A helix-borne tyrosine stood out amid the many acidic side chains of the binding site on the target, a TetR-family transcriptional regulator from Micrococcales.

Target sequence: MGRPSVKAERREQILAATARCVARVGLAGLTLEKVSAESGMSRGHIRHYVGNREDLVLALVQWEIGKDDELAGAENEPDSVPTMLDYLYGAPFSAPTDDNSVILELLNAARTNDDIRGAMLDGYTALRREIHAVLVANYPDADTDELWKRAYALLALAIGNAAMSDLDPATNFDAIVRQNGERLLEH

Starting binder sequence: GRQQGALFPLIRVIYGAKTAAKAKEWREKFRRYFEREGFLDPKIEEIFEAQMARLEERIRELEERERR

Predicted complex (target, then binder):
Amino acid sequence: MGRPSVKAERREQILAATARCVARVGLAGLTLEKVSAESGMSRGHIRHYVGNREDLVLALVQWEIGKDDELAGAENEPDSVPTMLDYLYGAPFSAPTDDNSVILELLNAARTNDDIRGAMLDGYTALRREIHAVLVANYPDADTDELWKRAYALLALAIGNAAMSDLDPATNFDAIVRQNGERLLEH
Amino acid sequence: GRQQGALFPLIRVIYGAKTAAKAKEWREKFRRYFEREGFLDPKIEEIFEAQMARLEERIRELEERERR
């Protein structure tokens, strides 16, 4: 049963096309005409389902940071430190994909747009909470406030590695960064 | 990003699935999810397929354990 509505499917189509446009031409180069060409939908349909350019950018931010309810049941117990480290310090998080380049564009835009800033911060805070939950579950005798600080450090390291991987895609530093992430968990 | 973020639940299944049957259910679910969405670029597809190969290995491990 769980099939998304036509409206939800059309929004997904538009936002995926928008992400591809931003990856190709940057956020500054984004126009409704380019999204129209990329999605195969008219500018009128884009305005109907999402809105103007500013609405499109905000919807893109929410789409990029959002979790898909369809995959929520994959929250297995127990979450483990290896699961977390494989994600944060491996290709899924760090690879210089188009998806990663869109995040970098949005981070830059957040400097001068408070709505983008708020949404991006919410996304990173949610991830920090997930990291923290794994740490609390795996280090029950540790100070939870200290683990909250370490979750930030682990996240900041992952974000920095992803940015450097985008800048220097021929070099893979994931193993070095993972080793240092493991050191952040030592007493 | 959105599609890179979807790879986290996949890694959770690789490490955390307790039965071959459950792992196979998630294999099909991830396959359908990315087929419907389409990959934003070939690098995401490559990463996805590498993780799916790890899931296949995990499934074989679970099947072998279950035969014991």

The binder was a 68-residue miniprotein of three helices, and each design added mutations to the baseline, the best binder found up to that point. Every structure and every change in binding came from computation, not measurement.

The first design combined p.Arg12Glu and p.Ile47Leu. Arg12, in the binder's first helix, had formed salt bridges with the target's Asp79 and Glu130, while Ile47, in the third, had rested on target Ala91 and Pro92. In silico, the pair lowered affinity sharply. No reliable bound arrangement emerged. Placing a carboxylate beside acidic residues probably caused repulsion, although the leucine may have contributed.

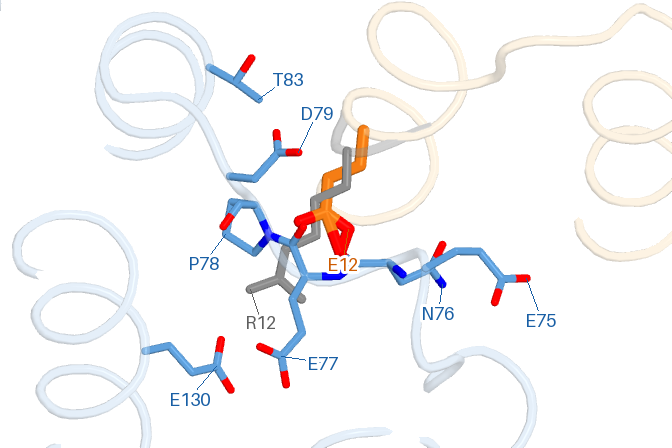
Binder p.Arg12Glu near target Asp79 and Glu130, with the old side chain gray, the new one orange and target residues blue. The close-ups each come from a single predicted structure, whose polar contacts are dashed; some don't hold up in repeat predictions, and the text doesn't count them.

Next came p.Arg2Trp and p.Leu7Met, both in the first helix. Arg2 had paired with target Asp68 and hydrogen-bonded to Trp63, Glu64 and Asp99, and Leu7 had lain against target Pro92. The variant's predicted interaction kept about the strength of the baseline, which was retained. Trp2 still leaned on target Trp63 and found a hydrogen bond to target Glu12, perhaps offsetting the lost salt bridge. Met7 preserved the proline contact.

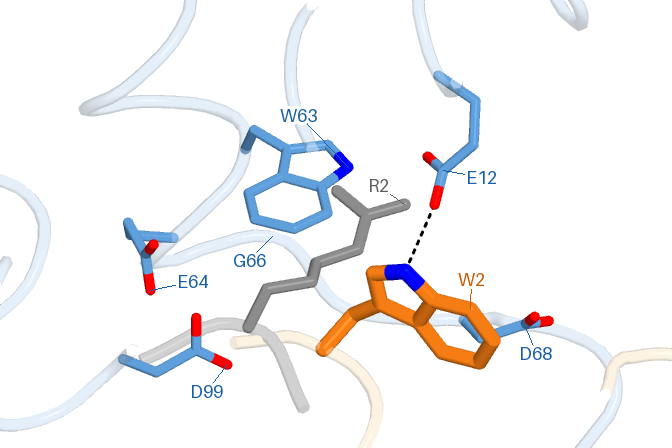
Binder p.Arg2Trp with target Glu12, Trp63, Glu64 and Asp68.

The mutation p.Arg12Leu, made alone, removed the binder's charged partner for target Asp79 and Glu130. With it in place, the binder was expected to bind worse. Leu12 touched only target Ala74, and the binder's Ile11 and Tyr15 lost some of their packing. Since both a neutral and an acidic replacement had now fared poorly, positive charge seemed valuable here.

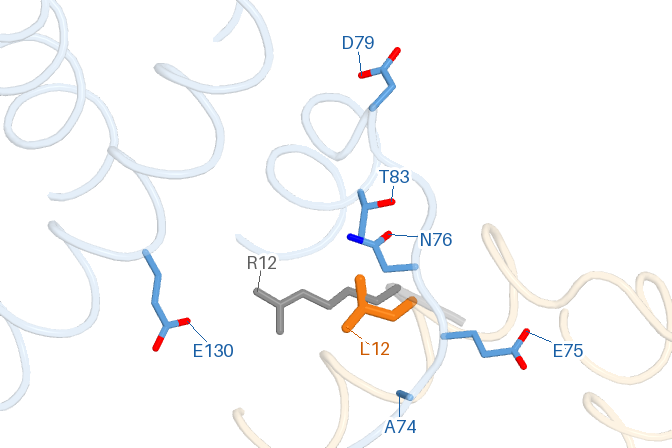
Binder p.Arg12Leu with target Ala74, Asp79 and Glu130.

The following design joined p.Val13Leu to p.Arg54Gln. Val13, in the first helix, had touched target Ala74, and Arg54, in the third, had formed a salt bridge with target Asp86. The computed affinity was essentially unaltered, and neither mutation was kept. Leu13 only grazed the alanine and Gln54 had no lasting partner, so this salt bridge appeared dispensable, at least in this combination.

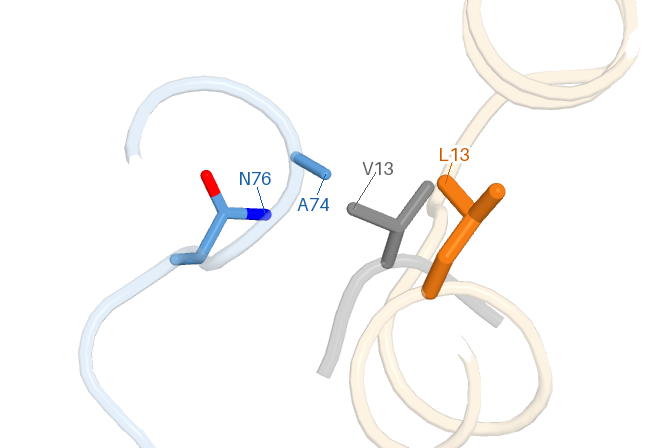
Binder p.Val13Leu beside target Ala74 and Asn76.

At the end of the first helix, p.Gly16Ser replaced a glycine that had made no persistent contact with the target. The modelled interaction gained strength, and this variant became the baseline. Ser16 lay against target Glu75. The added contact may have helped, as may the exchange of a very flexible residue for one that restricts the backbone more.

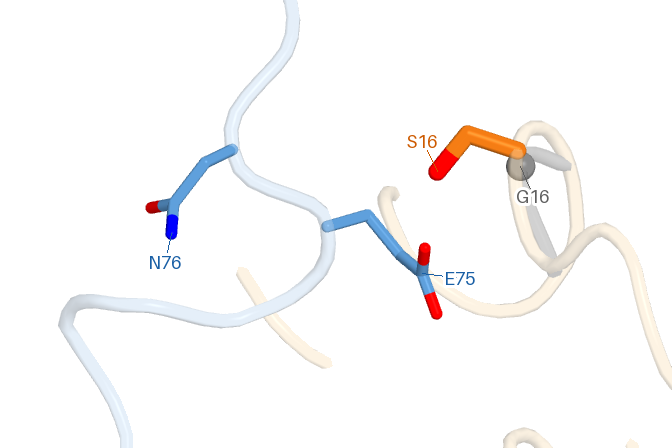
Binder p.Gly16Ser beside target Glu75 and Asn76.

In the third helix, p.Lys43Arg altered a lysine that had lain along target Pro96 and Thr97. With arginine in place, the binder was predicted to bind about equally well, and the lysine stayed. Arg43 held on to the threonine but not the proline. Both side chains are long and positive, which probably made them nearly interchangeable against this loop.

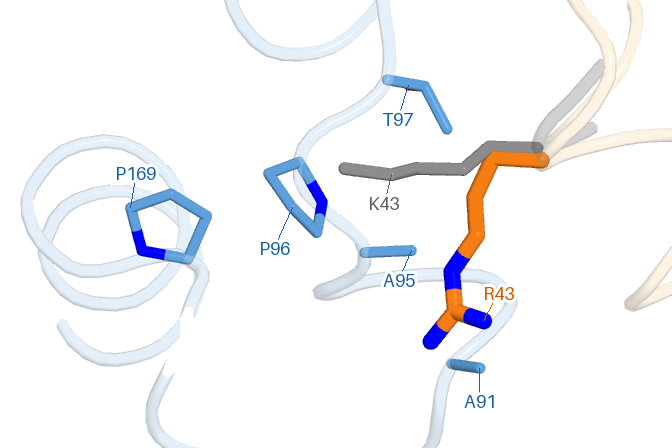
Binder p.Lys43Arg near target Pro96 and Thr97.

The mutation p.Tyr15Asn changed a first-helix tyrosine that had covered target Pro82, Thr83 and Asp86 and hydrogen-bonded to the aspartate. In silico, it reduced affinity. Asn15 formed hydrogen bonds to target Thr83 and Asp86, but the ring's packing vanished, along with the binder's Ser16 contact and Arg54 salt bridge. Hydrogen bonding alone apparently could not replace a broad aromatic surface.

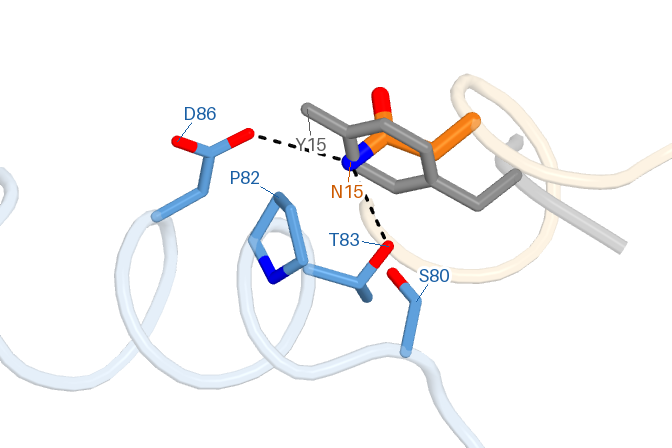
Binder p.Tyr15Asn with target Pro82, Thr83 and Asp86.

Another first-helix design paired p.Gln4Phe with p.Ile11Ser. Gln4 had hydrogen-bonded to target Thr97 and to the backbone of Pro92 and Asn100, while Ile11 had nestled among target Thr83, Asp86, Tyr87 and Pro92. The predicted interaction lost strength against the baseline. Phe4 lay against target Asp99, Asn100 and Ile103 without those hydrogen bonds, and the small Ser11 reached only Tyr87. Either the polar loss or the nonpolar one could have been responsible.

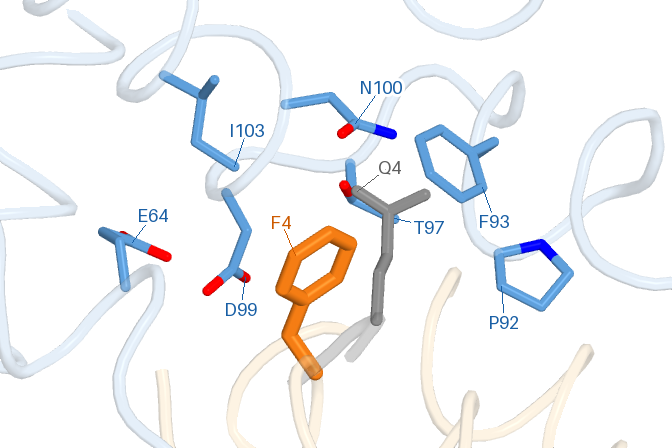
Binder p.Gln4Phe among target Pro92, Thr97, Asp99, Asn100 and Ile103.

The single mutation p.Arg54Ala truncated the binder's salt-bridge partner for target Asp86. With alanine there, binding was expected to be far worse. Ala54 made no stable contact, and the binder's Phe8, Pro9 and Ile11 lost packing on target Thr83 or Leu71. Charge alone did not explain this, because glutamine had been tolerated earlier, albeit alongside p.Val13Leu. A long polar side chain may have helped keep the binder's helices seated.

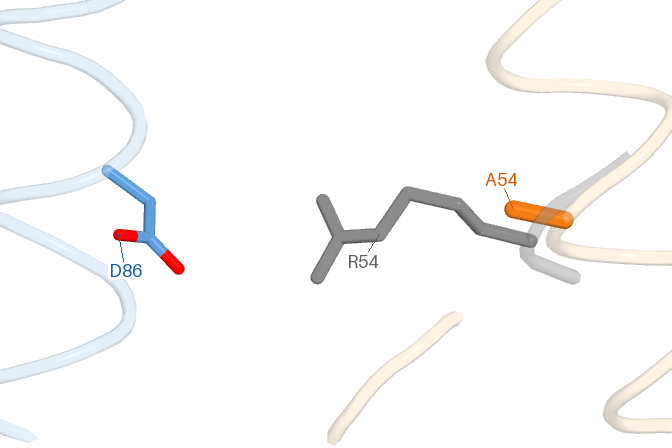
Binder p.Arg54Ala opposite target Asp86.

The next design carried p.Phe8Met, p.Val13Lys and p.Phe30Arg. Phe8 had contacted target Asp79, Thr83 and Tyr87, Val13 had brushed target Ala74 and Glu75, and Phe30, in the second helix, had rested on target Leu71. The computed affinity fell steeply. The complex could not be modelled with confidence. Removing aromatic rings and putting charges at nonpolar positions may have disrupted the interface or the fold, but no single mutation could be blamed.

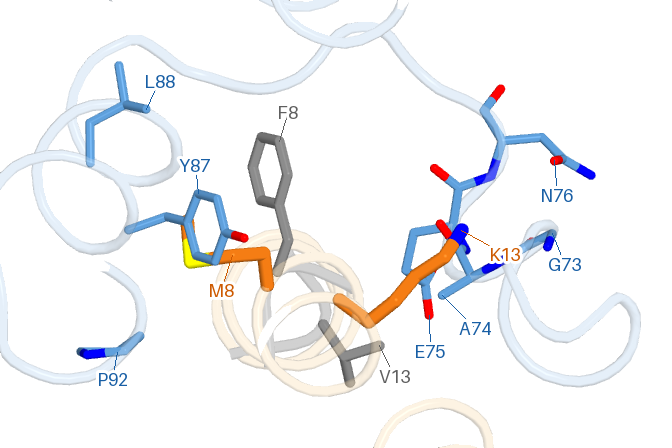
Binder p.Phe8Met and p.Val13Lys laid onto the baseline pose, near target Ala74, Glu75, Tyr87 and Pro92.

Then p.Ile11Met was combined with p.Asp41Asn. Ile11 had packed on target Thr83, Asp86, Tyr87 and Pro92. Asp41, in the loop before the third helix, had touched target Thr97 and hydrogen-bonded to the backbone of Asp98, despite their like charges. The modelled interaction weakened. Met11 no longer reached Thr83, and Asn41 scarcely met the target loop. Relief of the repulsion, if any, seemingly did not repay the lost contacts.

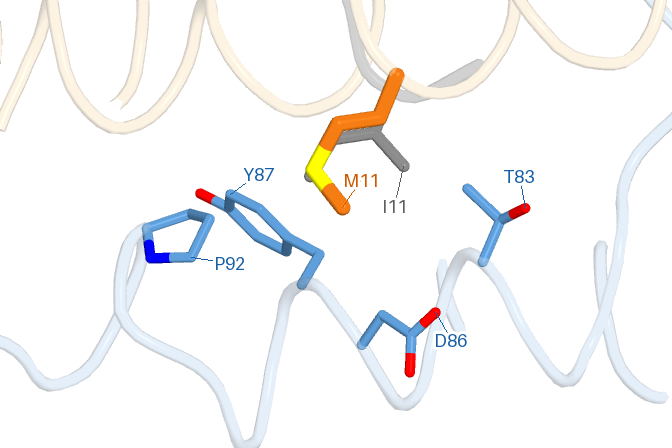
Binder p.Ile11Met with target Thr83, Asp86, Tyr87 and Pro92.

The mutations p.Phe8Tyr and p.Ile47Val were made together. Phe8 had lain against target Asp79, Thr83 and Tyr87, and Ile47 against target Ala91 and Pro92. With both in place, the binder was predicted to bind better, and they entered the baseline. Tyr8 kept the ring's contacts and added a hydrogen bond to Asp79, while Val47 retained the isoleucine's partners. The new hydroxyl offered an attractive explanation, although its effect was never separated from that of the valine.

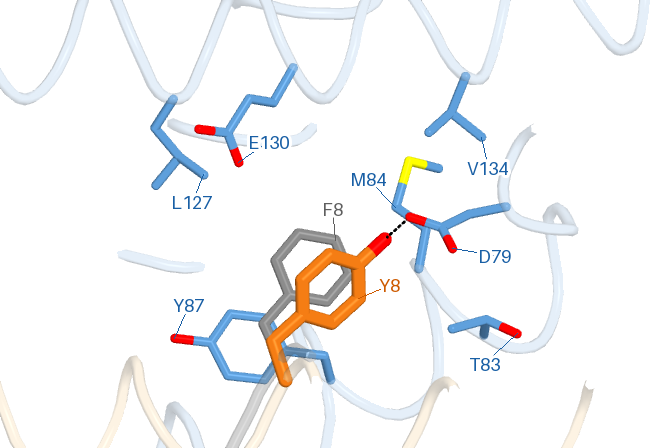
Binder p.Phe8Tyr with target Asp79, Thr83, Met84 and Tyr87.

Near the binder's amino terminus, p.Arg2Ile replaced the arginine that had engaged target Trp63, Glu64, Asp68 and Asp99. In silico, affinity declined. Ile2 packed on target Trp63, Gly66 and Lys67 but made no polar bonds, and the binder's Gln3 and Gln4 lost their backbone hydrogen bonds to target Asp99. Arginine and the tolerated tryptophan both have large side chains that donate hydrogen bonds, which may be what isoleucine lacked.

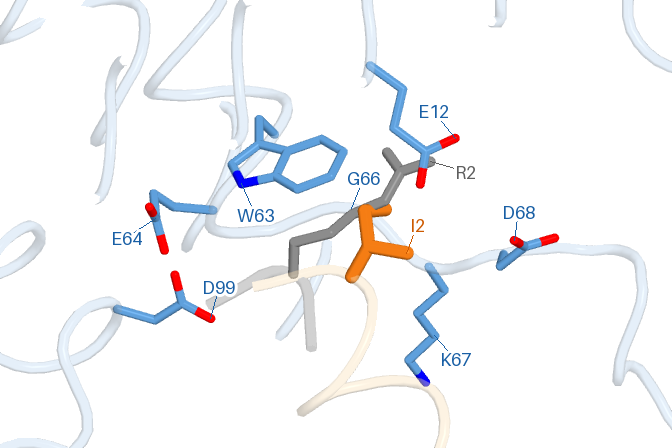
Binder p.Arg2Ile with target Trp63, Glu64, Gly66, Lys67 and Asp68.

A further design shortened side chains in all three helices through p.Tyr8Val, p.Glu37Asp and p.Gln51Ser. Tyr8 had bonded to target Asp79 and packed on Thr83 and Tyr87, Glu37 had sat near the like-charged target Glu12 and Asp68, and Gln51 had touched target Pro92. The predicted interaction lost a great deal of strength. Val8 contacted target Tyr87 and Pro92 but not Asp79 or Thr83, and Asp37 and Ser51 fell out of regular contact. Loss of the ring was a likely contributor, though not an isolated one.

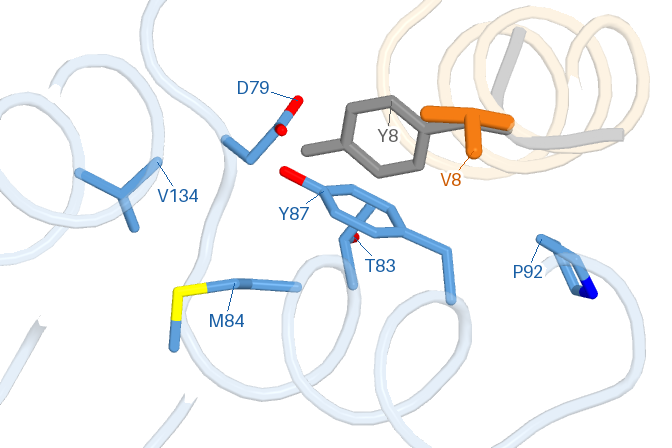
Binder p.Tyr8Val with target Asp79, Thr83, Tyr87 and Pro92.

In the third helix, p.Ile44Ser, p.Glu56Asp and p.Arg65Glu were introduced together. Ile44 had rested on target Thr97, whereas Glu56 and Arg65 had made no sustained contact. The resulting binder was expected to bind better and became the baseline. Ser44 only skimmed target Thr97 and Asp98, and Asp56 and Glu65 remained out of contact. Elsewhere, the binder's Gln4 gained a side-chain hydrogen bond to target Tyr87 and Tyr8 reached target Met84, while some other contacts lapsed. The mutated residues' own contacts did not account for the gain.

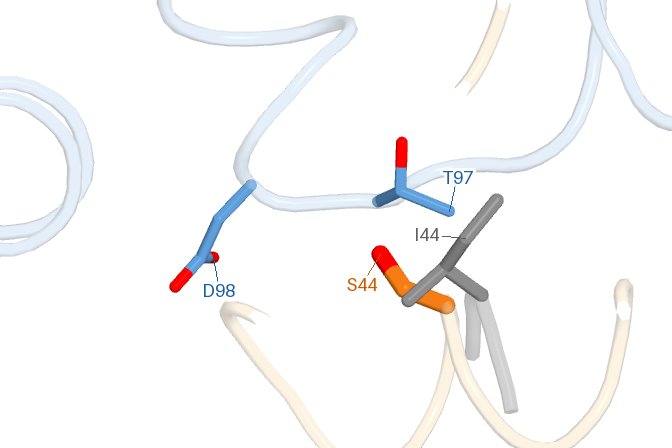
Binder p.Ile44Ser beside target Thr97 and Asp98.

The second helix received p.Phe30Ser, p.Tyr33Leu and p.Arg36Met. Phe30 and Tyr33 had flanked target Leu71, Tyr33 had also hydrogen-bonded to target Asp68, and Arg36 had paired with target Glu70. The computed affinity dropped markedly. Ser30 lost contact, Leu33 kept only Leu71, and Met36 made glancing contacts with target Pro4, Glu9 and Glu12. The helix had given up aromatic packing, a hydrogen bond and a salt bridge at once, so their separate costs remained unknown.

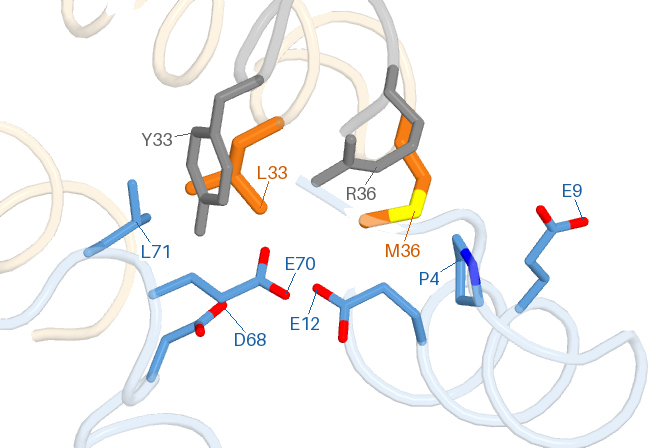
Binder p.Tyr33Leu and p.Arg36Met near target Glu12, Asp68, Glu70 and Leu71.

The best design overall carried p.Phe8Tyr, p.Gly16Ser, p.Ile44Ser, p.Ile47Val, p.Glu56Asp and p.Arg65Glu. It was predicted to bind far better than the starting binder, and its interface was modelled with confidence.

Final binder sequence: GRQQGALYPLIRVIYSAKTAAKAKEWREKFRRYFEREGFLDPKSEEVFEAQMARLDERIRELEEEERR

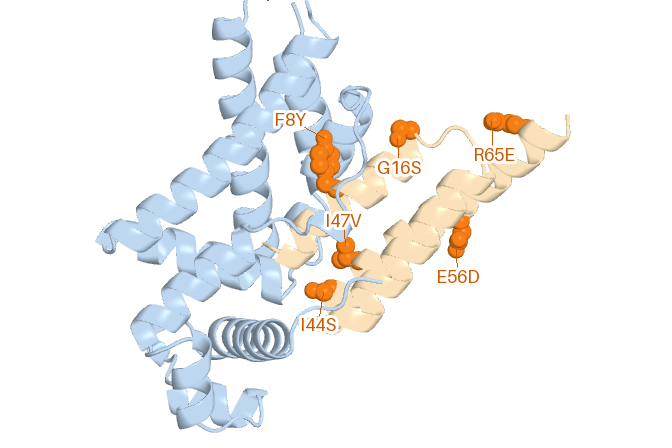
The final complex, with the target pale blue, the binder pale orange and side chains that differ from the start as orange spheres.

The predictions favored a binder whose first helix covered the target surface around Thr83, Asp86 and Tyr87 with an aromatic ring at position 8, isoleucine at 11 and tyrosine at 15. They also favored matching the target's acidic residues with positive charges or hydrogen-bond donors: Arg12 and Tyr8 toward Asp79, a large donor at position 2 near Glu12 and Asp68, and a long polar residue at 54 opposite Asp86. Serine was preferred to glycine at binder position 16, and lysine or arginine served at 43.

On evidence from combined mutations only, the predictions supported keeping the binder's Gln4 and Asp41, its Phe30 and Tyr33 against target Leu71, and its Arg36 beside target Glu70. The changes to avoid were those that shrank the aromatic side chains, removed or reversed the charge at binder position 12, cut position 54 back to alanine, or left a purely nonpolar side chain where a donor had faced the target's carboxylates.